Side-chain replacements in an antibody Fv against a bacterial DNA-binding protein

A methionine at the end of a helix, between an arginine and a small glycine-rich loop, marked the site on the target, a DNA-binding protein from Betaproteobacteria. The binder was an antibody Fv, numbered here sequentially along each chain.

Target: MQTNDLAEKMLKEFGPLMGGEDLRRALGYRTSAALARAARMGAVGVAVFDIPNRRGKFALTVDVAAWLTSLRNRKV

Starting design: VH: QVQLVESGGGLVQPGGSLRLSCAASGLYVGNYLMNWVRQAPGKGLEWVSVILVTGTTSYADSVKGRFTISRHNSKNTLYLEMNSLRPEDTAVYYCARYFADDDDDSDVWGQGTTVTVSS VL: DIQLTQSPSSLSASVGDRVTITCQASQDIGKDLNWYQQKPGKAPKLLIYDATTLATGVPSRFSASGSGTDFTFTISSLQPEDIATYYCQHTKYSKSSAYTFGGGTKVEIK

This is the structural model for those sequences.
Amino acid sequence: MQTNDLAEKMLKEFGPLMGGEDLRRALGYRTSAALARAARMGAVGVAVFDIPNRRGKFALTVDVAAWLTSLRNRKV
Amino acid sequence: QVQLVESGGGLVQPGGSLRLSCAASGLYVGNYLMNWVRQAPGKGLEWVSVILVTGTTSYADSVKGRFTISRHNSKNTLYLEMNSLRPEDTAVYYCARYFADDDDDSDVWGQGTTVTVSS
Amino acid sequence: DIQLTQSPSSLSASVGDRVTITCQASQDIGKDLNWYQQKPGKAPKLLIYDATTLATGVPSRFSASGSGTDFTFTISSLQPEDIATYYCQHTKYSKSSAYTFGGGTKVEIK
């Protein structure tokens, strides 16, 4: 699946911004604490950021989609 | 079976250059924040550089402008290009993947490669 | 930048002794602190992450506590194989800096 196809589906479902439970599940973290720890450490696979007066971490939906697509294409 | 193997160390004159390599197996370097850490003879650990999963890089002040961290995803290899080397850069250089999430609570370090900067 | 001040720089103790090492951060880092063991001639090994959590396979005689700026690492009963240098390291990333180590504590058997 191309990044454009996934990004379009995710934009329809989540809008341009992902946070909370949707972001946690999309990035594969078991708990919000695990996501928060990874973010403080710089270990998250996409750019995550705070929004003033909002709890938790956020990411752009298109960045999450691109990251997910890149994982599928990797070799180890 | 996760392994990091550094190479490219050696003897170099002040002002010279070296490129260190860190070949990974059992992990994909693009999935993790990857680090270079050095240790001068008889001294403590000094963090040198990181490349984040996103590709963002950061450097210790002592090496900024002289060292460049990079990775080559298809070769599964991390690099440290070192320019304008000084005697105080003499150290064992380790590459390391730090613990990143709840599912993997181990770190991975290579055996180290020795860089000696002297005339 | 976050500075870590580790104390003592070295210590000598007998087998069976309780050993305590401290690490103080120059600013509040929450629980974003790891402890490493480095045996002579070897790469460092992670013992404790998130200030208090034992890494998989690490013996239970190792423990740690603290949050914010003051952190403590303890070996409850020193063993001969624990001869090593121990380091704290913060894990709080920022664009202008990243992870720094404490100065280390060399532990010897007397």

All structures and changes in binding were predicted by computation, and none was checked by measurement. At the start, heavy L33 and light T91, Y93 and Y99 surrounded that methionine, target M41. CDR-H2 lay along the target loop from G42 to V46, CDR-H1 met target R74, and binder aspartates paired with target R30, R37 and R40. Each trial began from the best design so far, called the working design.

1. Heavy Y28M + heavy L52T + light Y99F likely made the Fv a looser binder than the starting design. In CDR-H1, methionine only grazed target R74, where tyrosine had rested against R74 and V76. In CDR-L3, phenylalanine lacked a hydroxyl and lost the hydrogen bond to the target M41 backbone. Heavy T52 still met target G42. Any of the three could have contributed, and none was kept.

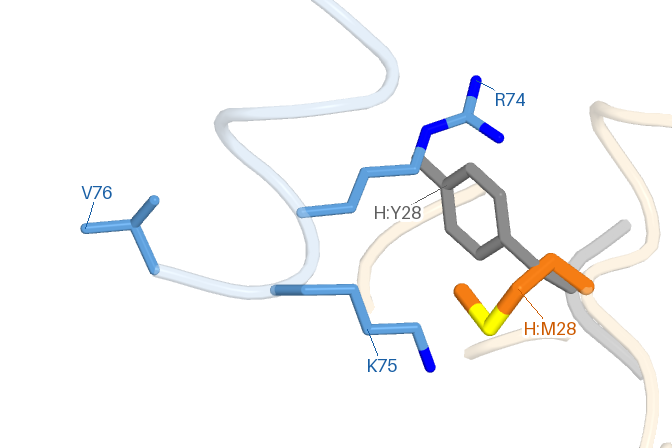
Heavy Y28M beside target R74 and V76, with the old side chain gray, the new one orange and target residues blue. These views use one predicted model apiece and draw its polar contacts as dashes; the discussion ignores those that don't recur across predictions.

2. Calculations indicated that heavy L33Y + Y98P + F99L + D102Y strongly disfavored complex formation. The variant could not be placed reliably on the target, so its contacts were unknown. Tyrosine may have crowded the space that heavy L33 had filled against target M41 and A43, or proline may have distorted CDR-H3.

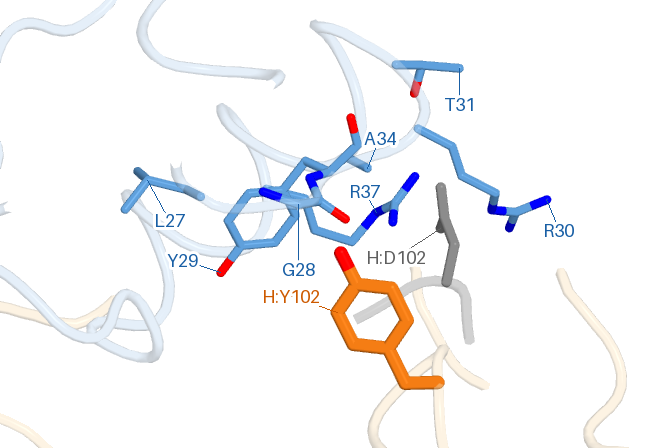
Heavy D102Y, laid onto the earlier design's pose, near target R30, T31, A34 and R37.

3. Heavy N31F, within CDR-H1, was predicted to favor binding. Asparagine had hydrogen-bonded to target R74, whereas phenylalanine lay against target W67, S70, L71 and R74. Covering this largely nonpolar patch with a ring was apparently worth more than the polar bond. The replacement entered the working design.

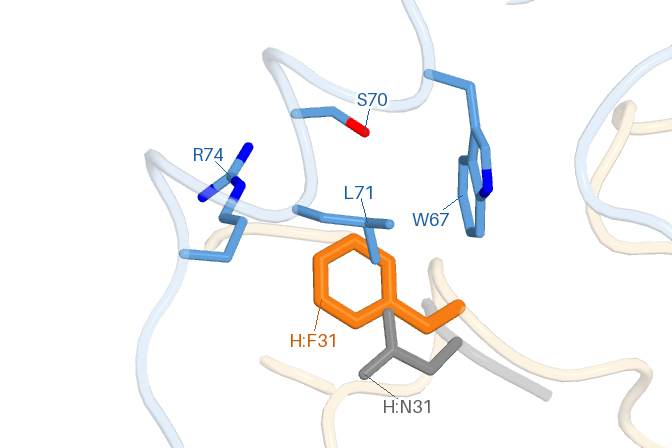
Heavy N31F with target W67, S70, L71 and R74.

4. As a result of heavy L52T, much predicted affinity was lost. Leucine in CDR-H2 had covered target G42, which the shorter threonine scarcely reached, and heavy F31 slipped away from target W67 and S70. Because glycine has no side chain, its partner probably had to supply the reach. Leucine stayed.

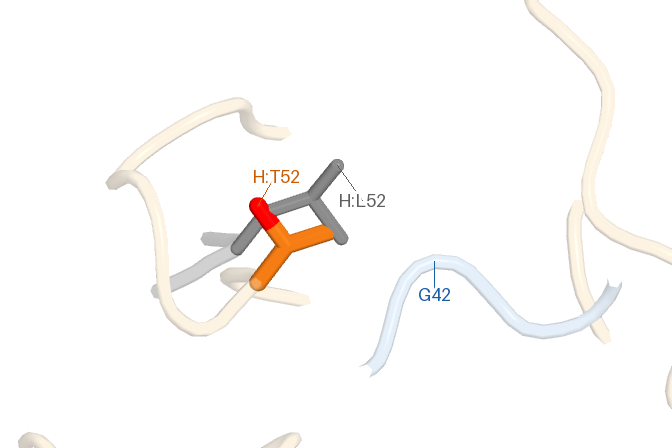
Heavy L52T opposite target G42.

5. Light D50Y + K92T + Y99W severely compromised modelled affinity. No dependable structure of the complex emerged. Tyrosine in CDR-L2 could not reproduce the salt bridge from light D50 to target R37, and tryptophan lacked the hydroxyl that light Y99 had offered the target M41 backbone. Both were plausible causes, as light K92 had only brushed target R40.

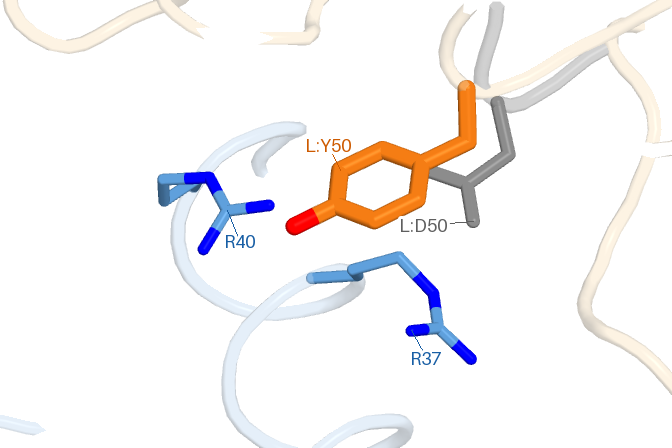
Light D50Y near target R37 and R40.

6. Heavy V53P + heavy F99S + light T52S + light K92R likely made a tighter binder than the working design. Proline in CDR-H2 settled against target A43, giving up valine's contacts with target G45 and W67, and may have stiffened its loop in a useful shape. Heavy S99 remained marginal to target M41, light S52 made no lasting contact, and light R92 put a positive charge near target R40. The contacts did not readily explain the gain, and all four replacements were carried forward.

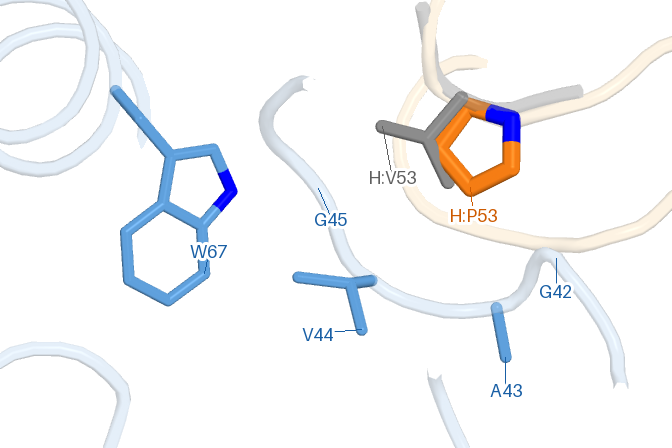
Heavy V53P with target A43, G45 and W67.

7. By calculation, heavy L52A + P53V + S99F greatly disfavored complex formation. The restored valine touched target A43, V44, G45 and W67, and the restored phenylalanine met target R37, but alanine nearly lost target G42. Given trial 4, shortening heavy L52 was a likely cause, although it was not isolated here.

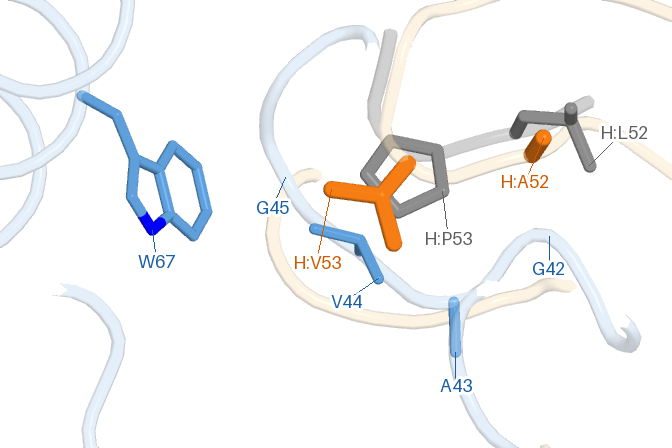
Heavy P53V + L52A along target G42 to G45 and W67.

8. Heavy L27V + heavy Y28K + light D32T + light Y99I, all within the binding loops, were predicted to disfavor binding strongly. The variant's position on the target was uncertain. It lacked the groups that had formed a salt bridge to target R40 and a hydrogen bond to target M41, and it put lysine where a ring had lain against target R74, possibly causing repulsion.

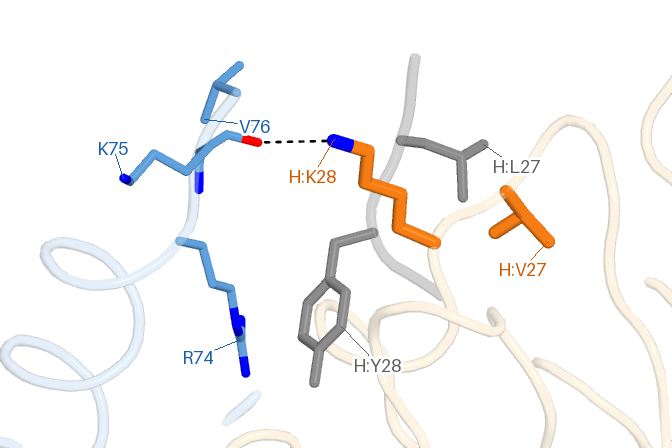
Heavy Y28K + L27V near target R74, K75 and V76.

9. With heavy Y32R + Y98W + S99D, predicted affinity was neither gained nor lost. Heavy position 32 had no steady contact before or after. In CDR-H3, tryptophan loosened the contact that tyrosine had made with target M41, and aspartate only skimmed target M41 and A43. A new backbone hydrogen bond between heavy A100 and target R37 may have compensated. The working design was unchanged.

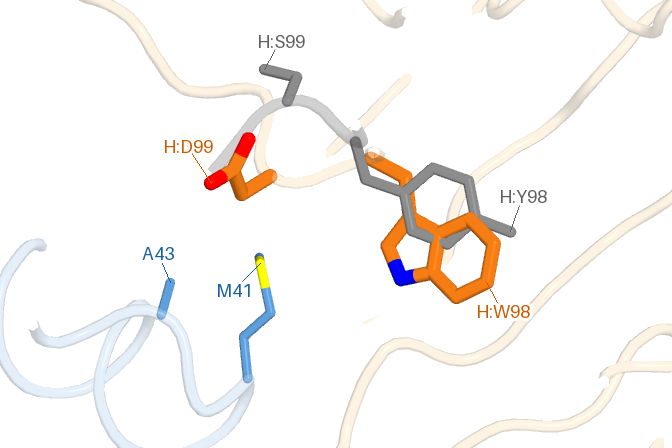
Heavy S99D + Y98W beside target M41 and A43.

10. Light D32E sharply compromised computed affinity. Like aspartate, glutamate in CDR-L1 lay against target R40 and formed a salt bridge with it, so the contacts did not account for the loss. Perhaps the extra methylene could be accommodated only with strain. Aspartate was retained.

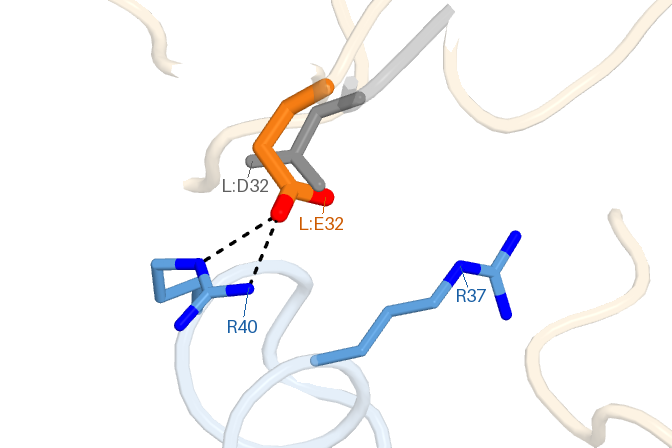
Light D32E with target R37 and R40.

11. Heavy Y28T + heavy F31N + light T91P + light R92D likely made a far looser binder. No trustworthy binding arrangement was found. CDR-H1 had given up rings that covered target L71 and R74, and proline may have bent CDR-L3 where light T91 had met target M41. Any benefit from an acidic residue near target R40 was evidently insufficient.

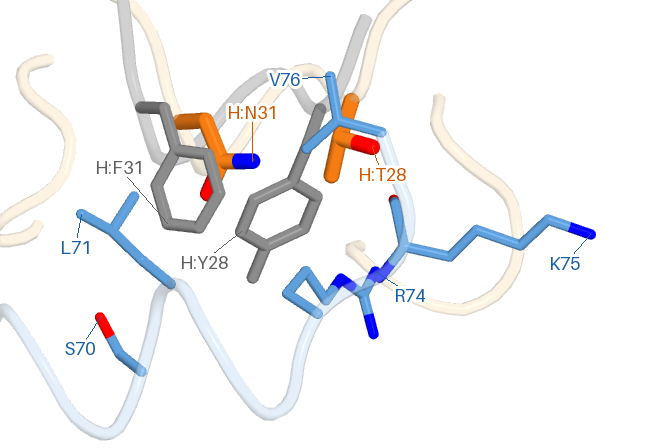
Heavy F31N + Y28T, laid onto the earlier design's pose, near target L71, R74 and V76.

12. Calculations indicated that heavy T54V + A100V + D103Q favored complex formation. Heavy A100 in CDR-H3 had hardly reached target M41 and A43; valine fitted against both and against target A38, and made a backbone hydrogen bond to target R37. Heavy V54 preserved the contact with target V46 using a wholly nonpolar side chain, and heavy Q103 lay more closely against target R30. Better filling of the space beside the methionine was a reasonable explanation, but no replacement was tested alone. All three joined the working design.

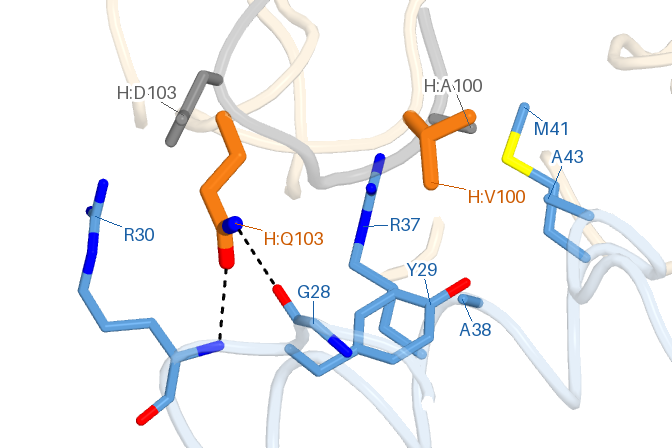
Heavy A100V + D103Q with target R30, R37, A38, M41 and A43.

13. Heavy Y98F, within CDR-H3, had a neutral influence on predicted binding. Either ring rested against target M41, suggesting that the hydroxyl contributed little at this nonpolar contact. The working design kept tyrosine.

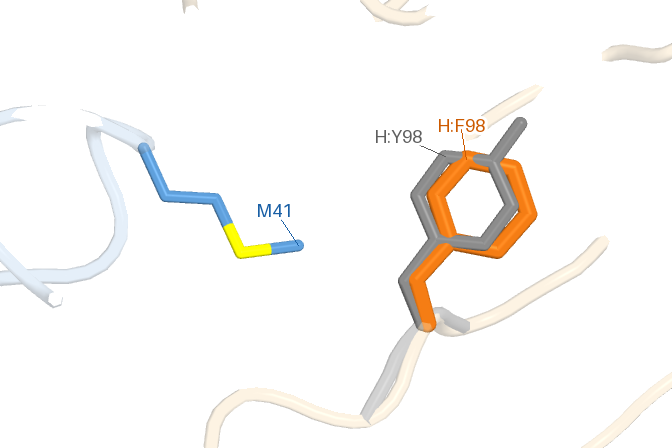
Heavy Y98F beside target M41.

14. As a result of heavy P53L, modelled affinity was lost. Leucine kept proline's contact with target A43 and added V44, G45 and W67, so lost contact was not the explanation. Valine had reached the same residues in trial 7. Proline's constraint on the CDR-H2 backbone may have mattered more than wider coverage, and proline stayed.

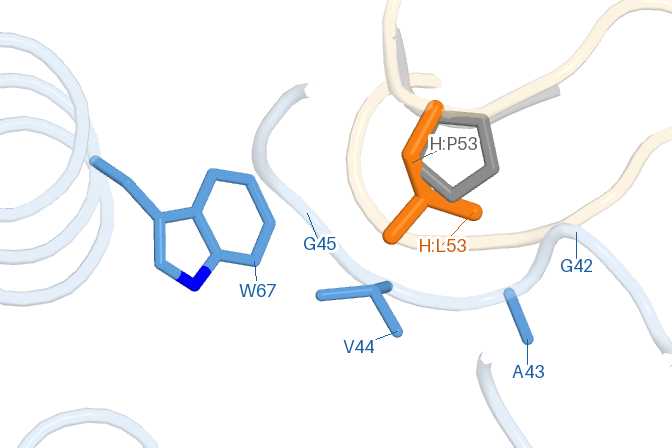
Heavy P53L with target A43, V44, G45 and W67.

15. Heavy G26R + L33H + L52N + Q103Y greatly compromised predicted affinity. Heavy L33 had spanned target M41, G42 and A43, but histidine held only A43. Asparagine fell back from target G42, tyrosine from target R30, and arginine found no stable partner. Polar side chains were probably poor substitutes for the two leucines over this uncharged stretch, and the set was dropped.

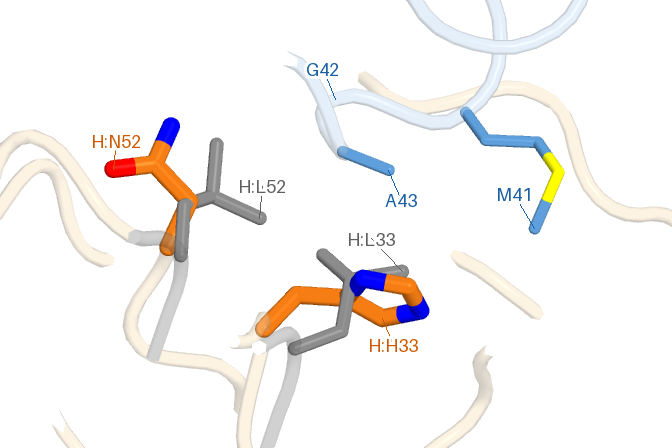
Heavy L33H + L52N facing target M41, G42 and A43.

16. Heavy L52F likely made the Fv much looser than the working design. Phenylalanine still covered target G42, but heavy Y98 lost its contact with target M41, and heavy N73 in the framework lost a backbone hydrogen bond to target R74. The ring may have wedged the partners apart. With trial 4, this suggested a need for leucine's particular size and shape.

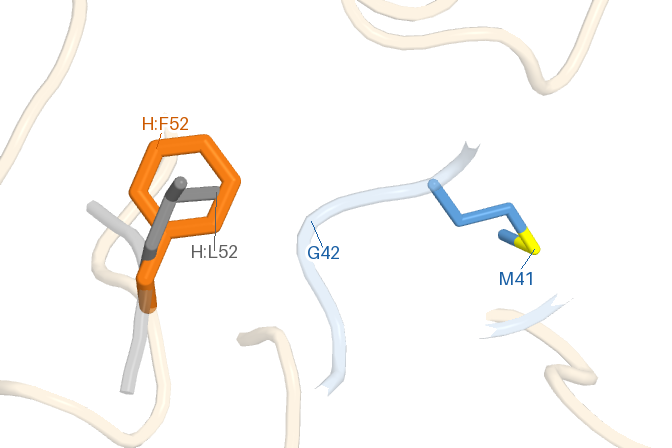
Heavy L52F near target M41 and G42.

17. In the calculations, light D32T strongly disfavored complex formation. Neutral threonine lost the salt bridge and made only glancing contact with target R40, while heavy N73 and Y98 again lost their contacts. Since glutamate had also fared poorly, the position seemed to require both a negative charge and a short side chain.

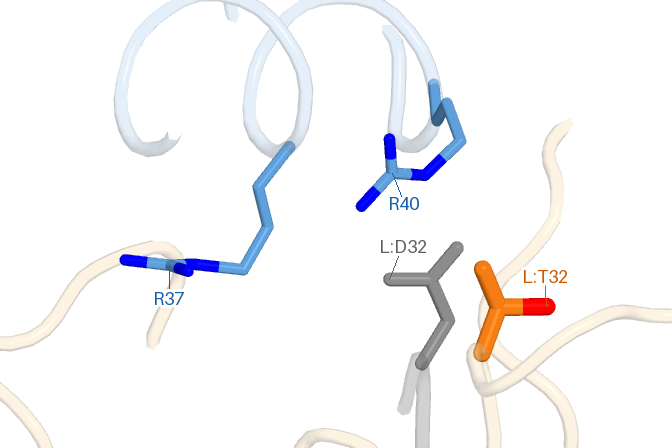
Light D32T beside target R37 and R40.

18. Heavy D101Q + heavy D102E + light R92W + light Y99L, within CDR-H3 and CDR-L3, were predicted to disfavor binding markedly. The complex could not be modelled with confidence. Glutamate may have disturbed the salt bridge from heavy D102 to target R30, and leucine could not replace the hydrogen bond from light Y99 to target M41. The individual effects remained unresolved, and none of the replacements was kept.

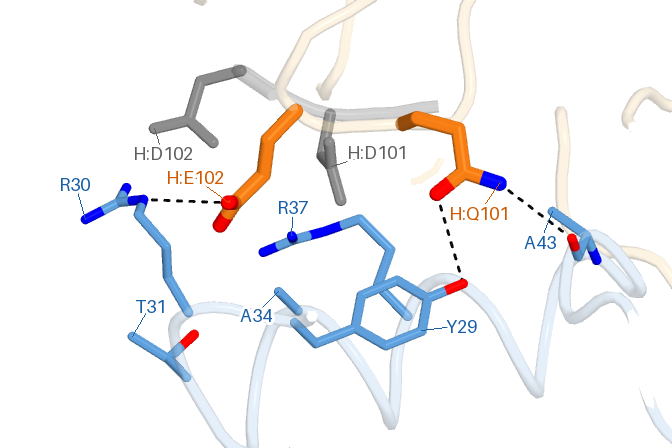
Heavy D102E + D101Q near target R30, T31, A34 and R37.

The best design was that of trial 12, which was predicted to bind far better than the start. It carried heavy N31F + V53P + T54V + F99S + A100V + D103Q and light T52S + K92R.

Final design: VH: QVQLVESGGGLVQPGGSLRLSCAASGLYVGFYLMNWVRQAPGKGLEWVSVILPVGTTSYADSVKGRFTISRHNSKNTLYLEMNSLRPEDTAVYYCARYSVDDQDDSDVWGQGTTVTVSS VL: DIQLTQSPSSLSASVGDRVTITCQASQDIGKDLNWYQQKPGKAPKLLIYDASTLATGVPSRFSASGSGTDFTFTISSLQPEDIATYYCQHTRYSKSSAYTFGGGTKVEIK

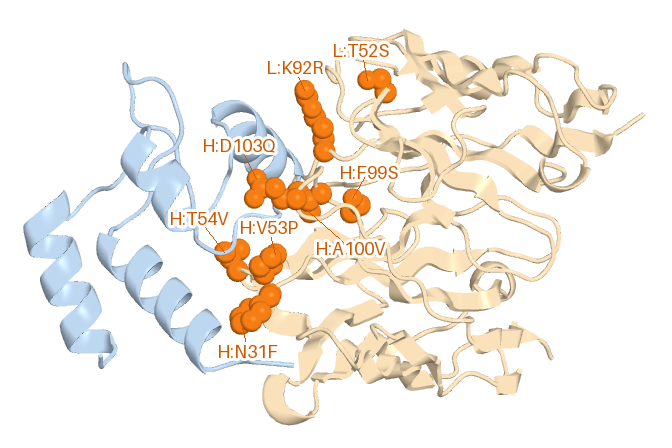
The final complex, with the target pale blue, the binder pale orange and side chains that differ from the start as orange spheres.

The predictions favored a close, mostly nonpolar enclosure of target M41 and the adjoining loop. Heavy L33 and V100, tyrosine or phenylalanine at heavy 98, and light T91 and Y93 surrounded the methionine, while light Y99 hydrogen-bonded to its backbone. Single replacements supported leucine at heavy 52 over target G42, proline at heavy 53 against target A43, and phenylalanine at heavy 31 against target L71 and R74. Support for heavy L33, V54 and V100 and light Y99 came only from combined replacements.

Around this center, the favored design paired aspartates with target arginines: light D32 with R40, light D50 with R37 and heavy D102 with R30, of which only the first was tested alone. The predictions argued against lengthening or neutralizing light D32, shrinking or enlarging heavy L52, and trading heavy P53 for a larger side chain merely to touch more of the target.